The target is a galectin-2-like protein from placental mammals.

Target sequence: MEMKMGMTFTIKGKIHNCIDSFYIKLGQGKDLLNLVFNPRFDESAIVLNSWDGTNWGQELRVDHMCFSPGSDVKFTMVFQGNQFQVTLPDGYVISFPNRTSALRLCKWSLRLLLSS

Starting antibody Fv, numbered sequentially along each chain: VH: QVQLPESGPRLVKPSETLSLTCSVSGESILKADYEWTWIRQHPGKGLEWIGNIDLVLFKLYSPSLKTRLTISIDTSKNQFYLRLNSATAADTAVYYCARATADDDLPTDNALFMDVWGQGTTVTVSS VL: DIVMTQSPLSLPVTPGEPASISCRSSQSLVDSFGYTVLDWYLQKPGQSPQLLIYLASKRFSGVPDRFSGSGSGTYFTLKISRVEAEDVGVYYCMQSLQGFRTFGQGTKVEIK

This is the structural model for those sequences.
Amino acid sequence: MEMKMGMTFTIKGKIHNCIDSFYIKLGQGKDLLNLVFNPRFDESAIVLNSWDGTNWGQELRVDHMCFSPGSDVKFTMVFQGNQFQVTLPDGYVISFPNRTSALRLCKWSLRLLLSS
Amino acid sequence: QVQLPESGPRLVKPSETLSLTCSVSGESILKADYEWTWIRQHPGKGLEWIGNIDLVLFKLYSPSLKTRLTISIDTSKNQFYLRLNSATAADTAVYYCARATADDDLPTDNALFMDVWGQGTTVTVSS
Amino acid sequence: DIVMTQSPLSLPVTPGEPASISCRSSQSLVDSFGYTVLDWYLQKPGQSPQLLIYLASKRFSGVPDRFSGSGSGTYFTLKISRVEAEDVGVYYCMQSLQGFRTFGQGTKVEIK
């Protein structure tokens, strides 16, 4: 499944009621993660970062937690080439830089978000 | 060839913490976004998944153990760890570590299977 | 929680005969991509478990072609077309939908 520049990725589902966090990973492969979007309930923060195959990038931490375990969610991610835009369920927008020159993403995974 | 030897005390007293180490040999733990996994097997019983940790430090724990369980990773030592607080006789088991990975031919990493297993280490919780 | 139920729990066999093990899940194991997230493991006597089949039907590297997996949704089958003496052990199905993993109870395959 390929995510091209300008595409909107809609995430819809129900968060598991017995977890400390969940994530969405978008990348060029197992060893190149352009975006890790990781709401952490146990830290009351959303953590965003990237993995370049050797090092983590600089963390972006956002205190705007609008997710809760056991709740239904619908939110979007847009890959804009030079950055990602994440629109949270309540409309709050987070921007995160694409730290590579890639114009297409071909690997993604998500954990602990029930699809419906 | 990747190997996952488990190590730690074979005997743990009740109420103490059960602590195990899995040493990853033959490759860097940073090579790819694997799930580093703990599984146990009670005497004469089947397999029970304990939990796992990945490269982004995402932790997923069995609900039955979550309140006592910590899984952690040290990438500089190429190791990951199991810590189970307040041990009881019910925690007596063979403990395995395992690597979970995806089929490289698939576009997604959501379907992870355990392709490498450790040899197992027996832990007895007894007075 | 997703419950995995295996049948039979004990399976005595004669070498050269076929064998069939079933596994039933309490809910569908088809993920949002259409993959069936069901694996089969074998634990030979005195050994660690080893992967046989992943995604219900894909044979892991090095696994003999006498092993085959099938099924989708909630009912799954592992077949051994001609059992060999080295195939004895306990067979486990496992689901990993959403990352939480649960094993079936195991099916012990042994020589009559």
């Amino acid at each position: 499944m390929e995510m091209k520049m300008g595409m909107t990725f809609t995430i819809k589902g129900k968060i598991h009621n017995c977890i400390d966090s969940f994530y969405i990973k978008l990348g060029q492969g197992k060893d190149l993660l352009n975006l890790v979007f990781n709401p952490r309930f146990d830290e009351s923060a959303i953590v965003l970062n990237s993995w370049d195959g050797t090092n983590w990038g600089q963390e972006l931490r956002v205190d705007h937690m609008c997710f809760s375990p056991g709740s239904d969610v619908k939110f979007t991610m847009v890959f804009q080439g030079n950055q990602f835009q994440v629109t949270l369920p309540d409309g709050y927008v987070i921007s995160f830089p694409n730290r590579t020159s890639a114009l297409r993403l071909c690997k993604w995974s998500l954990r602990l978000l029930l699809s419906s | 060839q990747v190997q996952l030897p488990e190590s730690g005390p074979r005997l743990v007293k009740p109420s103490e913490t059960l602590s195990l180490t899995c040493s990853v040999s033959g490759e860097s733990i940073l090579k790819a976004d694997y799930e580093w996994t703990w599984i146990r097997q009670h005497p004469g019983k089947g397999l029970e998944w304990i939990g796992n940790i990945d490269l982004v430090l995402f932790k997923l724990y069995s609900p039955s153990l979550k309140t006592r369980l910590t899984i952690s990773i040290d990438t500089s030592k190429n190791q990951f760890y199991l810590r189970l607080n307040s041990a009881t006789a019910a925690d007596t088991a063979v403990y395995y570590c395992a690597r979970a990975t995806a089929d490289d031919d698939l576009p997604t990493d959501n379907a992870l299977f355990m392709d490498v297993w450790g040899q197992g280490t027996t832990v007895t919780v007894s007075s | 929680d997703i419950v995995m139920t295996q049948s039979p729990l004990s399976l005595p066999v004669t070498p050269g005969e076929p064998a069939s093990i079933s596994c039933r899940s309490s809910q569908s194991l088809v993920d949002s991509f259409g993959y069936t997230v069901l694996d089969w493991y074998l634990q030979k006597p005195g050994q660690s478990p080893q992967l046989l089949i992943y995604l219900a039907s894909k044979r892991f590297s090095g696994v003999p072609d006498r092993f085959s997996g099938s099924g989708s949704g909630t009912y799954f089958t592992l077949k051994i077309s001609r059992v060999e003496a080295e195939d004895v052990g306990v067979y486990y199905c496992m689901q990993s939908l959403q990352g939480f993993r649960t094993f079936g109870q195991g099916t012990k395959v042994e020589i009559k």

All structures here are models, and the binding effects are predicted from their interfaces rather than measured.

## Mutant 1

Heavy-chain Leu106 hydrogen-bonds through its backbone to target Lys107. Would leucine 106 to aspartate be considered an affinity-maturing change?

Result: No, predicted affinity stays about flat, and the starting design remains the current lead. Asp106 only grazes target Lys107, so the opposite charges apparently gain little from each other.

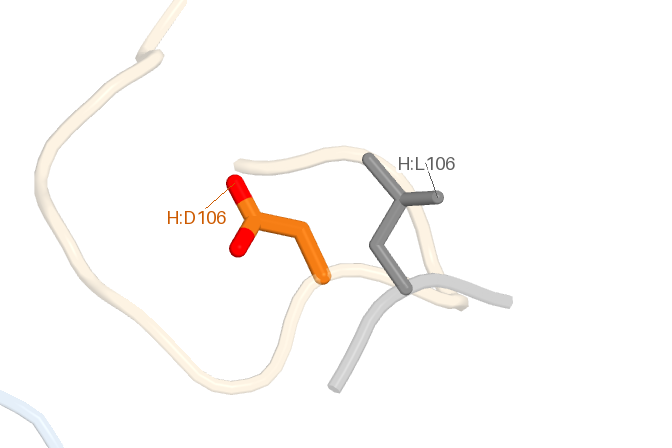
Heavy-chain leucine 106 to aspartate, with the old side chain gray and the new orange; target residues, blue in close-ups, are too distant to appear. The close-ups each come from a single predicted structure, whose polar contacts are dashed; only those that persist from model to model count as bonds in the text.

## Mutant 2

Heavy-chain Leu55 rests on target Trp51, and Phe58 on target Ser21, Phe22, Tyr23, Arg111 and Leu112. The backbones of heavy-chain Ala102 and Leu106 bond to target Lys30 and Lys107, respectively. Do leucine 55 to glycine, phenylalanine 58 to threonine, alanine 102 to valine and leucine 106 to isoleucine together favour or disfavour binding?

Result: Neither, by prediction. Thr58 hydrogen-bonds to target Ser21, while the other replacements make little contact. Heavy-chain Lys31 and Ala32 settle against target Trp51, perhaps offsetting the lost packing.

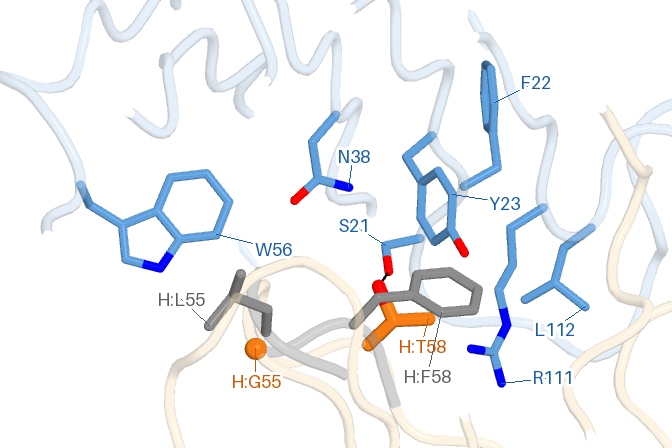
Heavy-chain phenylalanine 58 to threonine and leucine 55 to glycine, with target Ser21, Tyr23 and Trp56.

## Mutant 3

Light-chain Gly99 lightly brushes target Arg111. Does glycine 99 to tyrosine strengthen or weaken the complex?

Result: It weakens the modelled complex. Tyr99 reaches target Leu112, but heavy-chain hydrogen bonds to target Lys107 and Leu110 disappear. The bulky ring may disturb how neighbouring loops sit.

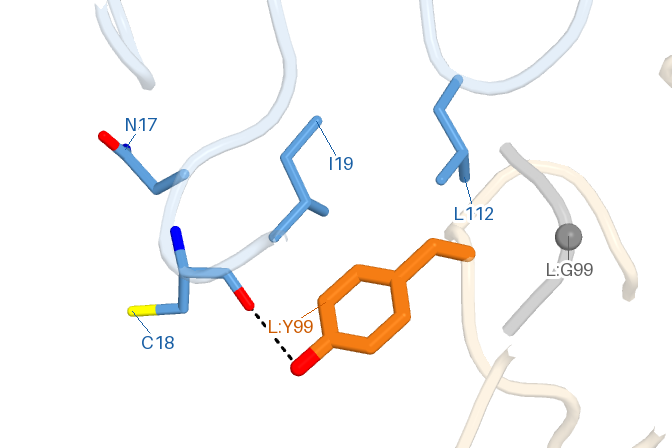
Light-chain glycine 99 to tyrosine, with target Ile19 and Leu112.

## Mutant 4

Heavy-chain Val56 touches target Lys25, Val36 and Trp56, Phe58 covers the patch around target Tyr23, and Thr101 and Ala102 hydrogen-bond to target Lys30. Which direction does affinity move with valine 56 to leucine, phenylalanine 58 to leucine, threonine 101 to proline and alanine 102 to valine?

Result: Downward, in the prediction. The binder shifts, Leu56 trades target Val36 for Tyr23, Leu58 covers less, and the hydrogen bonds to target Lys30 vanish. No single replacement can be blamed.

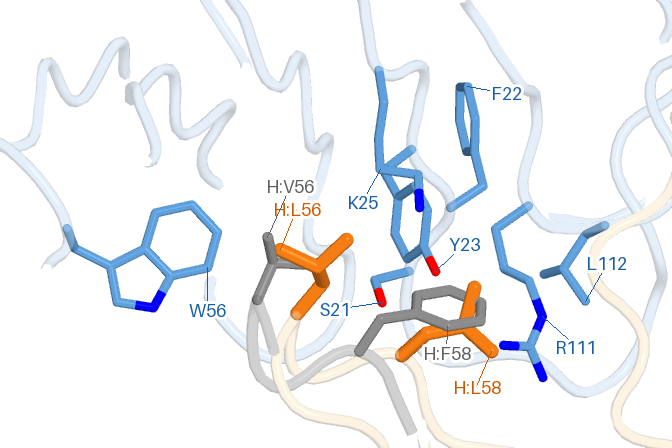
Heavy-chain valine 56 and phenylalanine 58 to leucine, with target Tyr23, Lys25 and Trp56.

## Mutant 5

Heavy-chain Asn110 lies against target Ser109 and hydrogen-bonds to target Leu110 and Arg111. Would asparagine 110 to tyrosine mature affinity?

Result: No, computed affinity is about unchanged. Tyr110 finds no lasting contact, which suggests the asparagine's bonds contribute little overall.

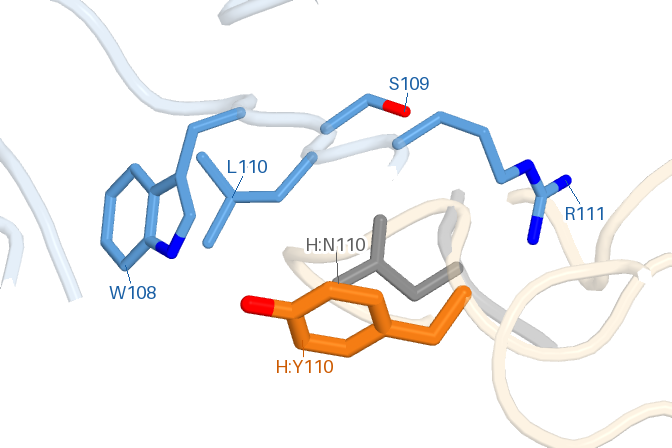
Heavy-chain asparagine 110 to tyrosine, with target Ser109, Leu110 and Arg111.

## Mutant 6

Heavy-chain Leu55 rests on target Trp51, and heavy-chain Leu112 skims target Arg111. Do leucine 55 to tryptophan and leucine 112 to tyrosine favour or disfavour binding?

Result: Together they disfavour predicted binding. Trp55 spreads over target Leu33, Trp51 and Trp56, and Tyr112 hydrogen-bonds to target Lys25, but bonds to target Lys107 and Leu110 are lost. Either larger side chain could be responsible.

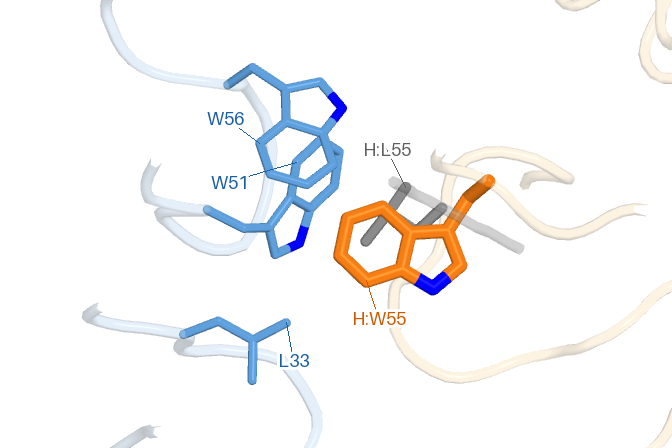
Heavy-chain leucine 55 to tryptophan, with target Leu33, Trp51 and Trp56.

## Mutant 7

Heavy-chain Glu35 forms a salt bridge with target Arg111. Does glutamate 35 to aspartate strengthen or weaken the complex?

Result: It strengthens the modelled complex and becomes the current lead. Asp35 keeps the bridge, heavy-chain Asp54 switches from target Lys25 to Arg111, and heavy-chain Pro107 and Thr108 bond to the backbone of target Leu110. The shorter acid probably positions the arginine where both aspartates can reach it.

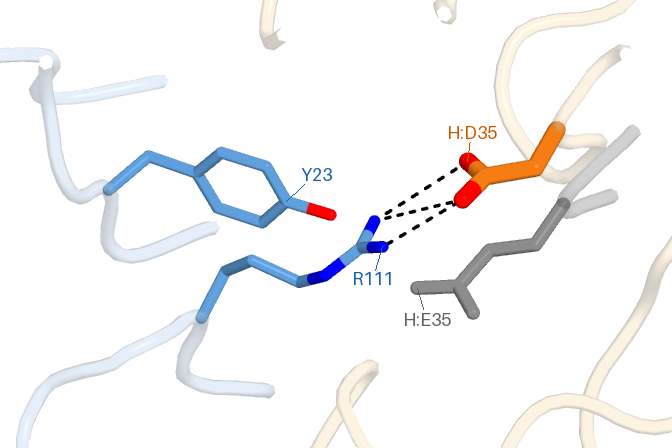
Heavy-chain glutamate 35 to aspartate, with target Tyr23 and Arg111.

## Mutant 8

In the current lead, heavy-chain Leu112 still just skims target Arg111. Which way does affinity move with leucine 112 to aspartate?

Result: Predicted affinity moves downward. Asp112 forms no salt bridge, and heavy-chain Asp54 leaves target Arg111 for Lys25. Another negative charge may upset the arrangement of acids around the arginine.

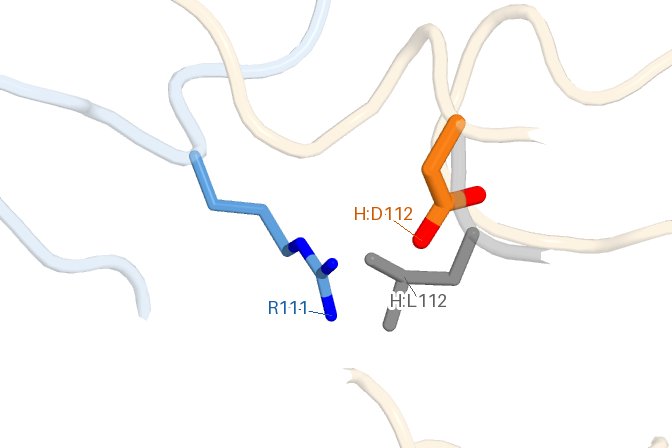
Heavy-chain leucine 112 to aspartate, with target Arg111.

## Mutant 9

Light-chain Phe33 now nestles against target Leu110 and Ser115. Would phenylalanine 33 to proline count as affinity-maturing?

Result: No, it sharply erodes predicted affinity. Pro33 loses hold of the target, and heavy-chain Pro107 leaves target Trp108. Proline, though nonpolar, probably lacks the ring's reach.

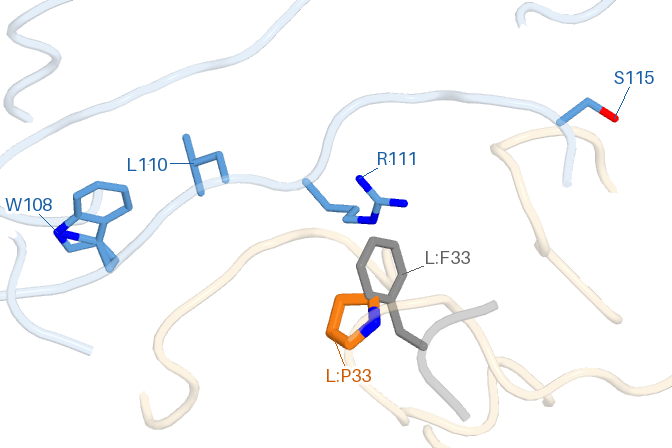
Light-chain phenylalanine 33 to proline, with target Trp108, Leu110 and Ser115.

## Mutant 10

With light-chain Phe33 again starting against target Leu110 and Ser115, does phenylalanine 33 to glutamine favour or disfavour binding?

Result: It strongly disfavours computed binding. Gln33 makes no lasting contact, and heavy-chain Pro107 again leaves target Trp108. A flexible, polar side chain seems a poor substitute on this largely hydrophobic patch.

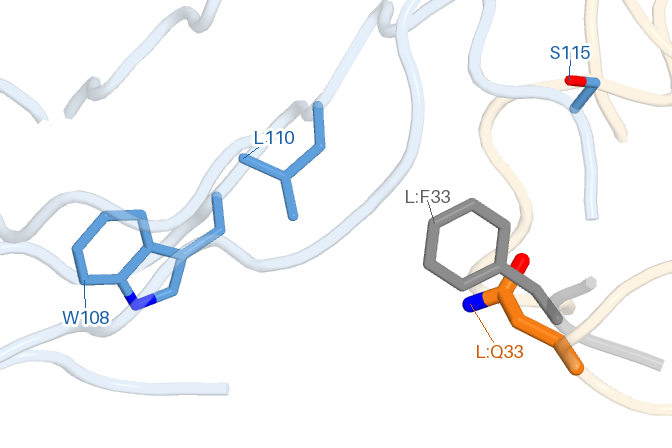
Light-chain phenylalanine 33 to glutamine, with target Trp108, Leu110 and Ser115.

## Mutant 11

At the same contact with target Leu110 and Ser115, does light-chain phenylalanine 33 to aspartate strengthen or weaken the complex?

Result: It greatly weakens the modelled complex. Asp33 does not engage the target. Since rigid, polar and charged replacements all fare similarly, losing the large hydrophobic ring is the likeliest cause.

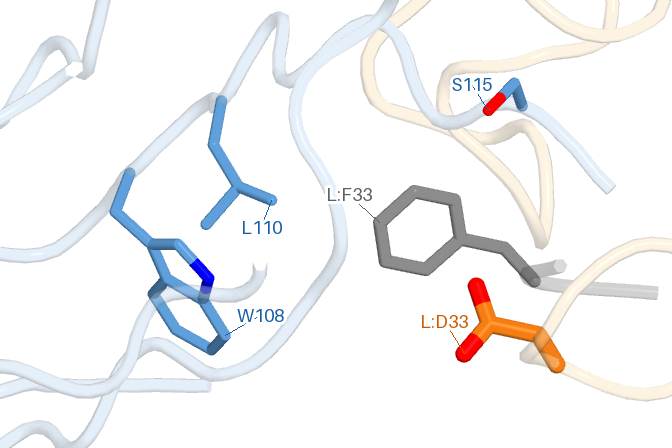
Light-chain phenylalanine 33 to aspartate, with target Trp108, Leu110 and Ser115.

## Mutant 12

Heavy-chain Leu55 lies against target Trp51 and Trp56 in the current lead. Which direction does affinity move with leucine 55 to phenylalanine?

Result: Upward, by prediction, making this the current lead. Phe55 keeps both tryptophans and adds target Leu33, while heavy-chain Val56 gains target Tyr23. A flat ring plausibly fills this aromatic patch better. Tryptophan reaches the same residues in mutant 6, whose decline could reflect its extra bulk or the accompanying replacement.

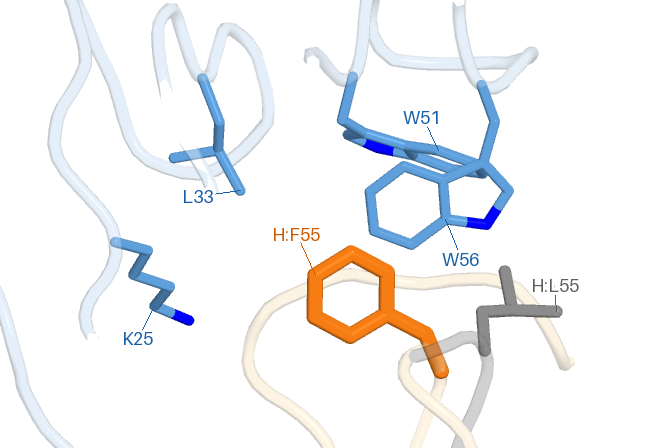
Heavy-chain leucine 55 to phenylalanine, with target Leu33, Trp51 and Trp56.

## Mutant 13

Heavy-chain Pro107 touches target Trp108 and shares a backbone hydrogen bond with target Leu110. Heavy-chain Asn110 now only brushes target Arg111, Leu112 and Leu113. Would proline 107 to glutamate with asparagine 110 to glutamine be considered affinity-maturing?

Result: Yes, predicted affinity matures, and both enter the current lead. Glu107 makes no lasting contact, but Gln110 hydrogen-bonds to the backbone of target Leu110, and the backbone of heavy-chain Val56 bonds to target Arg40. Glutamine's longer reach may help, though the replacements are not tested separately.

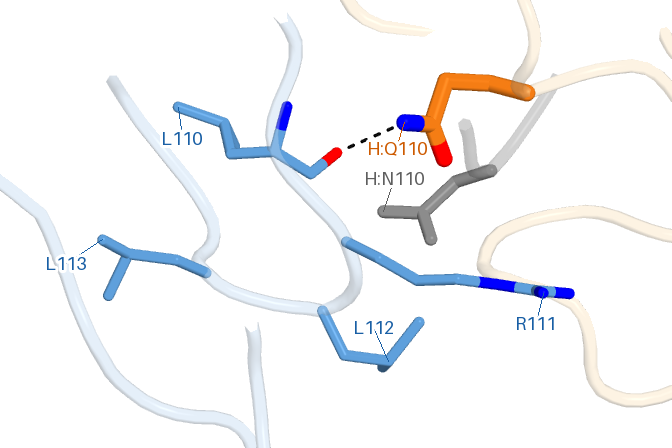
Heavy-chain asparagine 110 to glutamine, with target Leu110 and Arg111.

## Mutant 14

Heavy-chain Ala32 grazes target Lys30, Asp31 and Trp51, whereas heavy-chain Tyr34 and Ala111 and light-chain Arg101 have no stable target partners. Do heavy-chain alanine 32 to serine, tyrosine 34 to lysine and alanine 111 to proline, plus light-chain arginine 101 to alanine, favour or disfavour binding?

Result: They favour predicted binding, and all are kept. Ser32 hydrogen-bonds to target Asp31 and the backbone of Lys30, while heavy-chain Asp33 moves its salt bridge from target Lys25 to Lys30. Pro111 just brushes target Arg111, and Lys34 and Ala101 remain unengaged. The new hydroxyl is a plausible contributor, but credit belongs to the group.

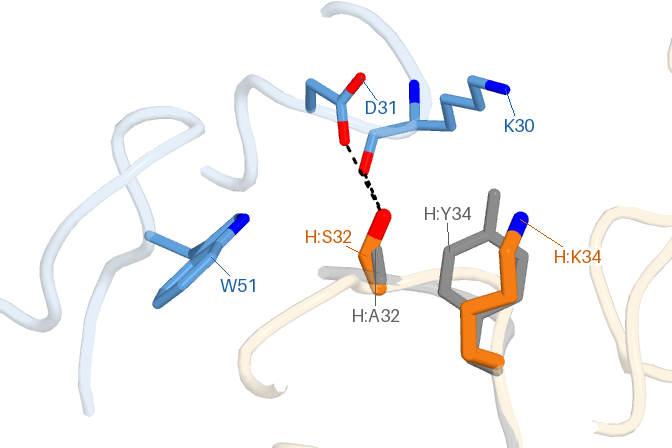
Heavy-chain alanine 32 to serine and tyrosine 34 to lysine, with target Lys30, Asp31 and Trp51.

## What does this target want from a binder?

The best design combines mutants 7, 12, 13 and 14. It has a confidently modelled interface and is predicted to bind far better than the start.

Final sequence: VH: QVQLPESGPRLVKPSETLSLTCSVSGESILKSDKDWTWIRQHPGKGLEWIGNIDFVLFKLYSPSLKTRLTISIDTSKNQFYLRLNSATAADTAVYYCARATADDDLETDQPLFMDVWGQGTTVTVSS VL: DIVMTQSPLSLPVTPGEPASISCRSSQSLVDSFGYTVLDWYLQKPGQSPQLLIYLASKRFSGVPDRFSGSGSGTYFTLKISRVEAEDVGVYYCMQSLQGFATFGQGTKVEIK

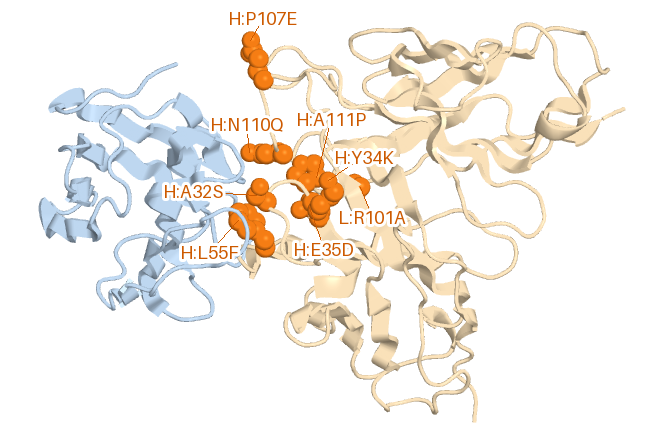
The final complex, with the target pale blue, the binder pale orange and side chains that differ from the start as orange spheres.

The predictions favour acids facing the target's basic residues: heavy-chain Asp35 and Asp54 at Arg111, Asp33 and Asp104 at Lys30, and Asp109 at Lys25. Heavy-chain Lys66 supplies the opposite pairing with target Asp20.

They also favour hydrophobic cover, with heavy-chain Phe55 against the target's Trp51 and Trp56, heavy-chain Val56 and Phe58 around target Tyr23, and light-chain Phe100 against target His16 and Ile19. Heavy-chain Ser32 and Gln110 add neutral hydrogen bonds, though each arrives alongside other replacements.

Above all, the predictions argue against removing light-chain Phe33, even though it is not among the final model's main contacts. They also discourage tyrosine at light-chain position 99 and aspartate at heavy-chain position 112.